# Designing a minibinder for phosphoglycerate mutase

The target is a 2,3-diphosphoglycerate-dependent phosphoglycerate mutase from the Parcubacteria group. Its binding site spans helices and adjoining loops, mixing nonpolar side chains with charged, mostly acidic ones.

Target sequence: MSQLRLVLCRHTEVDLNAEHRYTGQIDVPLNSAGKEQAERLASELSKLKVSAIYSSDLIRAMQTASEIAIFHPLLSLITDQRLREVNLGQLNGMLKSEVKLKYPNQKFSTHNPDFDFSDVGGESRTAVIRRYTEFFNELTKNVGTSLDVQDNIVVVGHGTALRIFLESLGIACLLEQGNHQIILYSTKTN

Starting 90-residue minibinder: FFLERLLNQPGFSREEIIEYAASHLYRQARAIGDPALTEEAVEEISKLLSRREARQLRRALRRLLEVSAEEGRDLTYRERRRIVQEVLAE

Structures and shifts in binding are all computed, and none has been checked by experiment. Each mutant is made from and compared with the baseline, the best design so far.

## 1. Position 1

What follows from changing F to M at position 1?

Prediction: The mutation is predicted to be tolerated, and the baseline stays. Neither side chain makes lasting contact with the target from this loop, which probably explains the indifference.

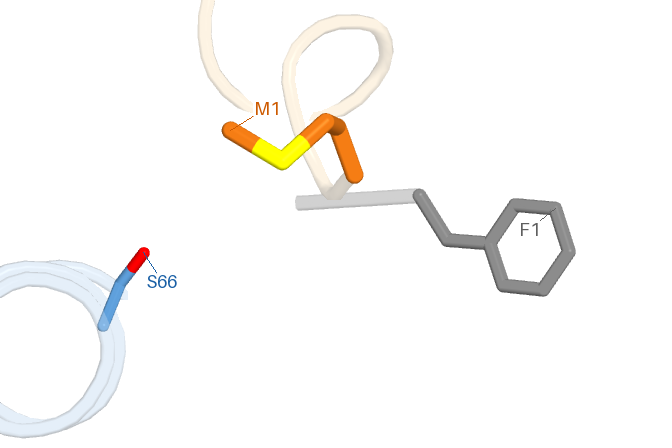
F to M at position 1, with the old side chain gray, the new one orange and target S66 blue. These views use one predicted model apiece and draw its polar contacts as dashes; only those that persist from model to model count as bonds in the text.

## 2. Position 6

How does L to F at position 6 affect binding?

Prediction: Binding is predicted to stay much the same, so L6 remains. In helix 1, leucine rests against target P29 and I59, whereas phenylalanine meets target Q63. Binder Q9 also gains a hydrogen bond to target D27, so gains may offset losses.

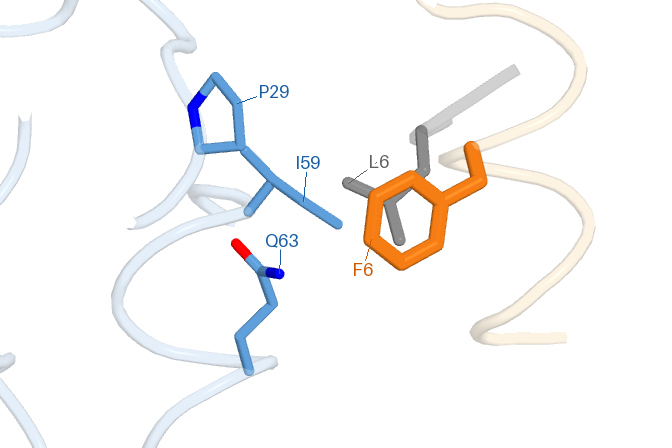
L to F at position 6, with target P29, I59 and Q63.

## 3. Positions 24 and 81

What happens with H to D at position 24 and R to S at position 81?

Prediction: The pair is predicted to be neutral and is not kept. In helix 2, H24 hydrogen-bonds to target S66 and E67 and lies against S66 and I70. Aspartate keeps the I70 contact and forms a salt bridge with target K35, but repulsion from target E39 and E67 may cancel that benefit. In helix 5, serine loses only R81's glancing contact with target S32.

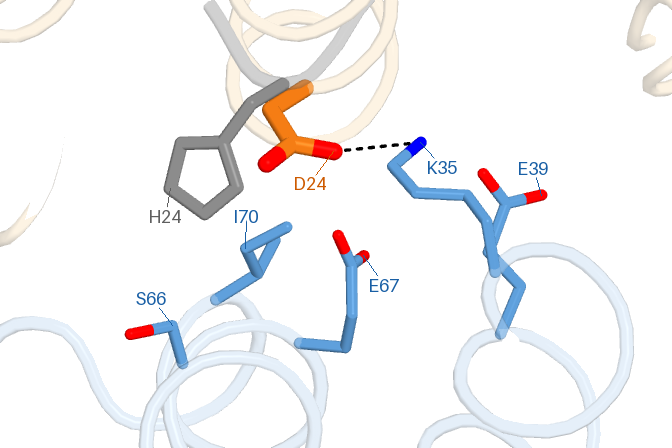
H to D at position 24, with target K35, E39, S66, E67 and I70.

## 4. Positions 5 and 27

How does a mutant with R to I at position 5 and R to H at position 27 fare?

Prediction: It is predicted to weaken binding greatly and is discarded. In the baseline, R5 of helix 1 forms a salt bridge with target D27 and a hydrogen bond to the backbone of D57. Binder R27, in helix 2, pairs with target E67 and touches E39 and I70. The mutant cannot be placed reliably on the target. Losing positive charges opposite an acidic surface is a plausible cause, but neither mutation can be singled out.

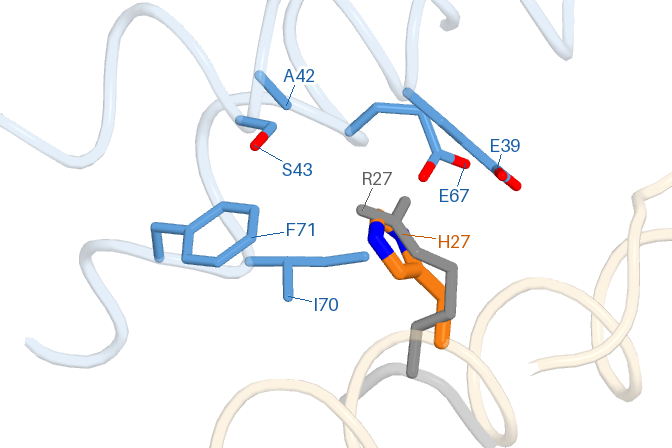
R to H at position 27, with target residues including E39, E67, I70 and F71.

## 5. Positions 6 and 80

What is the effect of L to Y at position 6 with R to L at position 80?

Prediction: This combination is predicted to be severely damaging, so the baseline stands. It replaces the leucine beside target P29 and I59 and the helix 5 arginine that pairs with target E39. The modelled placement is too uncertain to show new contacts. The lost salt bridge, a poorly accommodated tyrosine hydroxyl, or both could be responsible.

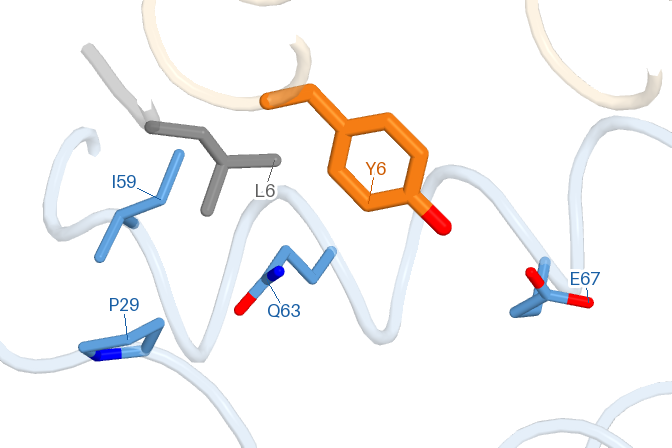
L to Y at position 6, with target P29, I59, Q63 and E67.

## 6. Positions 5 and 31

What comes of R to V at position 5 and A to G at position 31?

Prediction: Little change in binding is predicted, and neither mutation is retained. Valine trades arginine's bonds to target D27 and D57 for contact with M62. In helix 2, alanine grazes target I70, while glycine grazes F71. Binder R27 and L37 gain contacts with target F71 and P73, respectively, so new packing may compensate for the lost polar bonds.

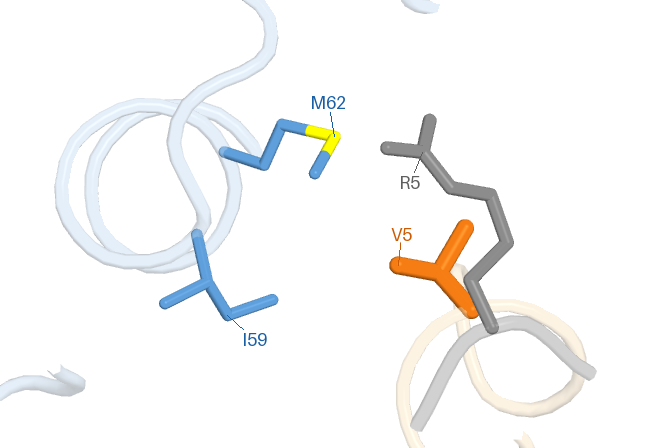
R to V at position 5, with target I59 and M62 and the old binder overlaid on the new pose.

## 7. Positions 6 and 9

How does binding respond to L to A at position 6 and Q to I at position 9?

Prediction: The pair is predicted to be tolerated, leaving the baseline unchanged. Alanine loses target P29 and only brushes I59. In the binder's loop, isoleucine gives up Q9's hydrogen bond to the target D27 backbone but settles against D27 and I59, perhaps replacing some of leucine's packing.

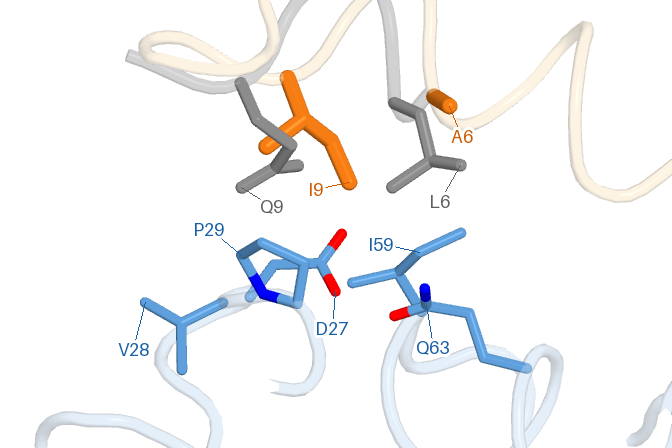
L to A at position 6 and Q to I at position 9, with target D27, V28, P29, I59 and Q63.

## 8. Positions 6 and 20

What do L to Q at position 6 and Y to M at position 20 do together?

Prediction: They are predicted to weaken binding sharply and are dropped. Baseline L6 covers target P29 and I59, while Y20 in helix 2 leans on target K35. No dependable arrangement emerges for the mutant. Polar glutamine may suit the nonpolar patch poorly, or the tyrosine ring may be missed; the effects cannot be separated.

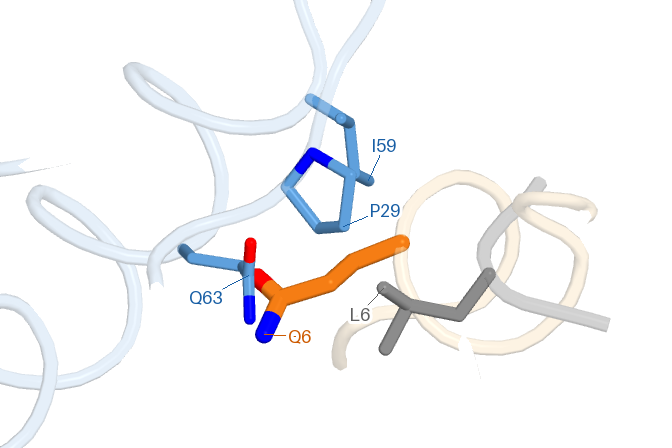
L to Q at position 6, with the mutant overlaid on the baseline pose beside target P29, I59 and Q63.

## 9. Positions 12 and 77

What follows from F to I at position 12 and Y to M at position 77?

Prediction: This mutant is predicted to strengthen binding and becomes the baseline. Loop residue 12 touches target P29 before and after. In helix 5, methionine keeps tyrosine's contacts with target K35 and E36 and adds E39. Its flexible chain may fit better along their carbon stems, although either mutation could supply the gain.

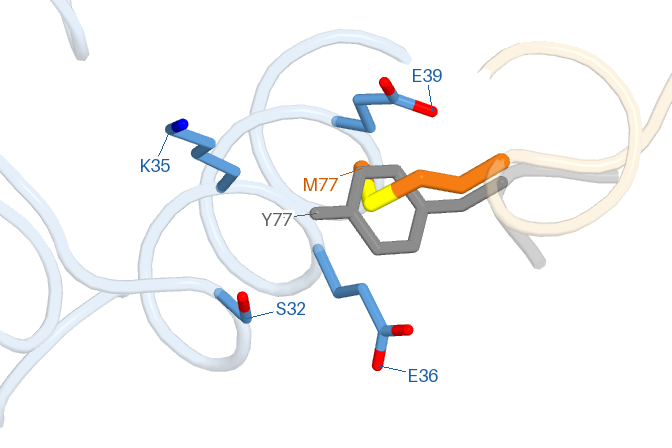
Y to M at position 77, with target S32, K35, E36 and E39.

## 10. Positions 1 and 32

What happens when F to M at position 1 accompanies I to Q at position 32?

Prediction: The pair is predicted to be advantageous, and both enter the baseline. In helix 2, glutamine preserves isoleucine's contact with target P73 and adds a hydrogen bond to the I70 backbone. Binder Y20 also gains contact with target Q63. Since M1 has no steady partner and was neutral alone, Q32 is the likelier source of the benefit.

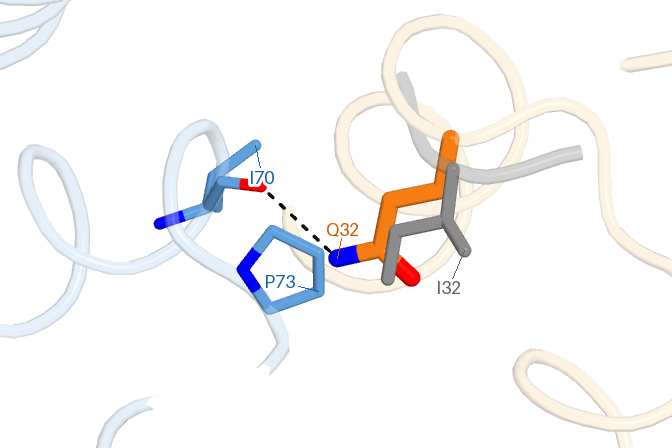
I to Q at position 32, with target I70 and P73.

## 11. Position 24

How does H to F at position 24 fare?

Prediction: Phenylalanine is predicted to strengthen binding and is carried forward. Baseline histidine touches target S66 and I70 and hydrogen-bonds to E67. The new ring loses that bond but lies against all three residues, suggesting that nonpolar coverage is worth more here.

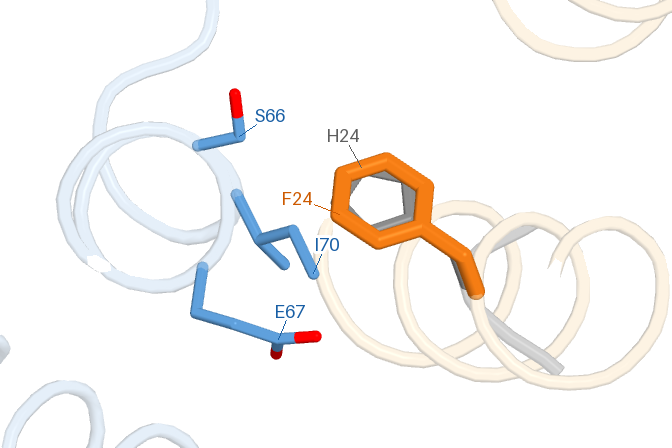
H to F at position 24, with target S66, E67 and I70.

## 12. Position 20

What is the effect of Y to W at position 20?

Prediction: The mutation is predicted to be damaging, so Y20 stays. Tyrosine contacts target K35 and Q63 and hydrogen-bonds to Q63. Tryptophan retains only K35, probably because its bulkier ring, lacking the hydroxyl, cannot engage Q63 in the same way.

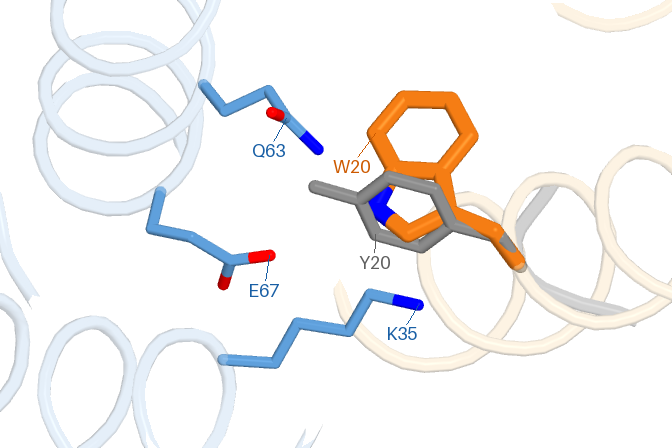
Y to W at position 20, with target K35, Q63 and E67.

## 13. Position 28

What does Q to L at position 28 do?

Prediction: Leucine is predicted to be tolerated without benefit and is not adopted. It turns a marginal contact between helix 2 and target I70 into fuller packing. The contacts do not explain why this brings no gain.

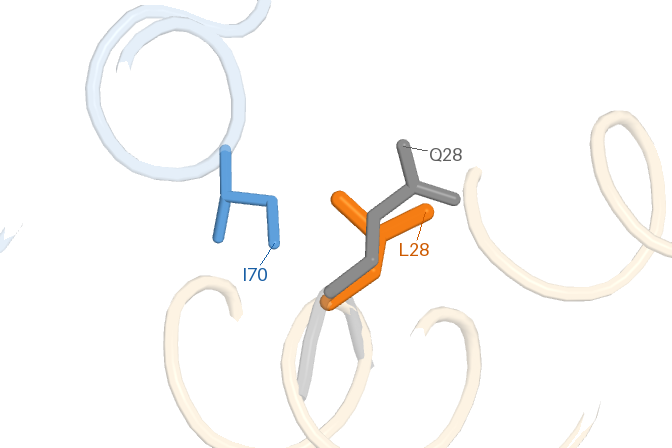
Q to L at position 28, with target I70.

## 14. Position 5

How does R to E at position 5 affect binding?

Prediction: Glutamate is predicted to weaken binding, and the baseline keeps R5. Contact with target I59 persists and M62 is added, but the D27 salt bridge and D57 backbone bond disappear. The new negative charge sits near target D27 and probably repels it. Binder M77 also loses target E39.

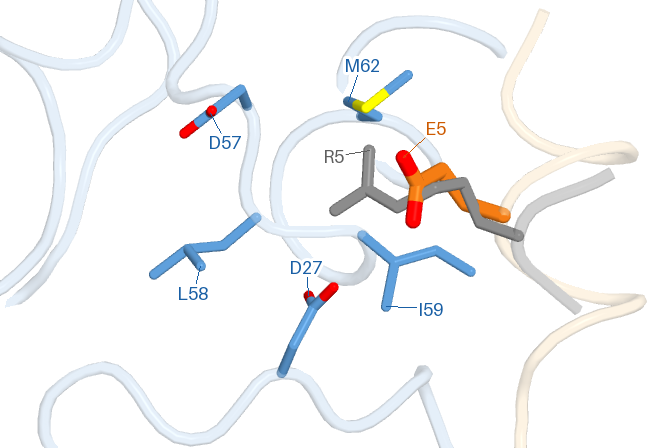
R to E at position 5, with target D27, D57, L58, I59 and M62.

## 15. Position 5

What comes of R to D at position 5?

Prediction: This mutation is also predicted to be damaging and is set aside. Aspartate touches target I59 but loses arginine's bonds to D27 and D57, and binder M77 again loses target E39. Unlike the tolerated valine mutant, it gains no packing, which may explain the difference.

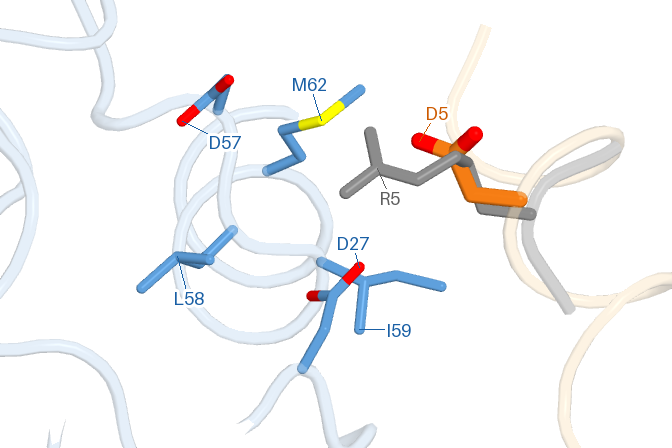
R to D at position 5, with target D27, D57, L58, I59 and M62.

## What this target wants

The best design is mutant 11, predicted to bind far more strongly than the start. It carries F to M at position 1, F to I at position 12, H to F at position 24, I to Q at position 32 and Y to M at position 77.

Final sequence: MFLERLLNQPGISREEIIEYAASFLYRQARAQGDPALTEEAVEEISKLLSRREARQLRRALRRLLEVSAEEGRDLTMRERRRIVQEVLAE

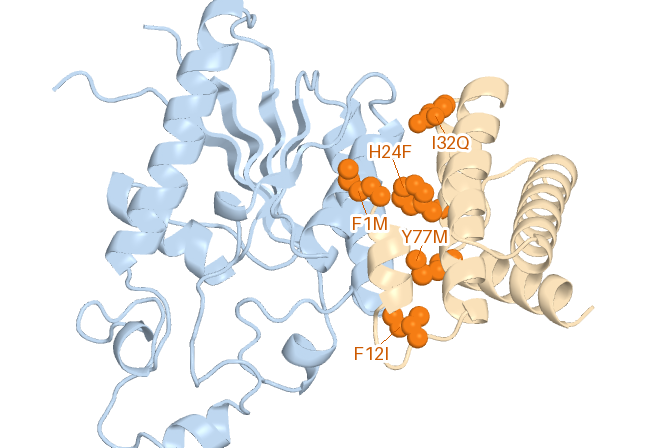
The final complex, with the target pale blue, the binder pale orange and side chains that differ from the start as orange spheres.

The predictions favor nonpolar packing supported by specific polar bonds. On binder helix 2, that means tyrosine at 20 for target K35 and Q63, a nonpolar ring at 24 over S66, E67 and I70, and a hydrogen-bond donor at 32 for the I70 backbone. Binder F2 covers target Q63 and S66, while binder L6 covers P29 and I59. Flexible M77 is favored together with I12. Arginines at 5, 27 and 80 complement target D27, E39 and E67.

The predictions argue against acidic residues at 5 and tryptophan at 20. They also caution against replacing R27 or R80 and against polar groups at 6, though that evidence comes only from paired mutations.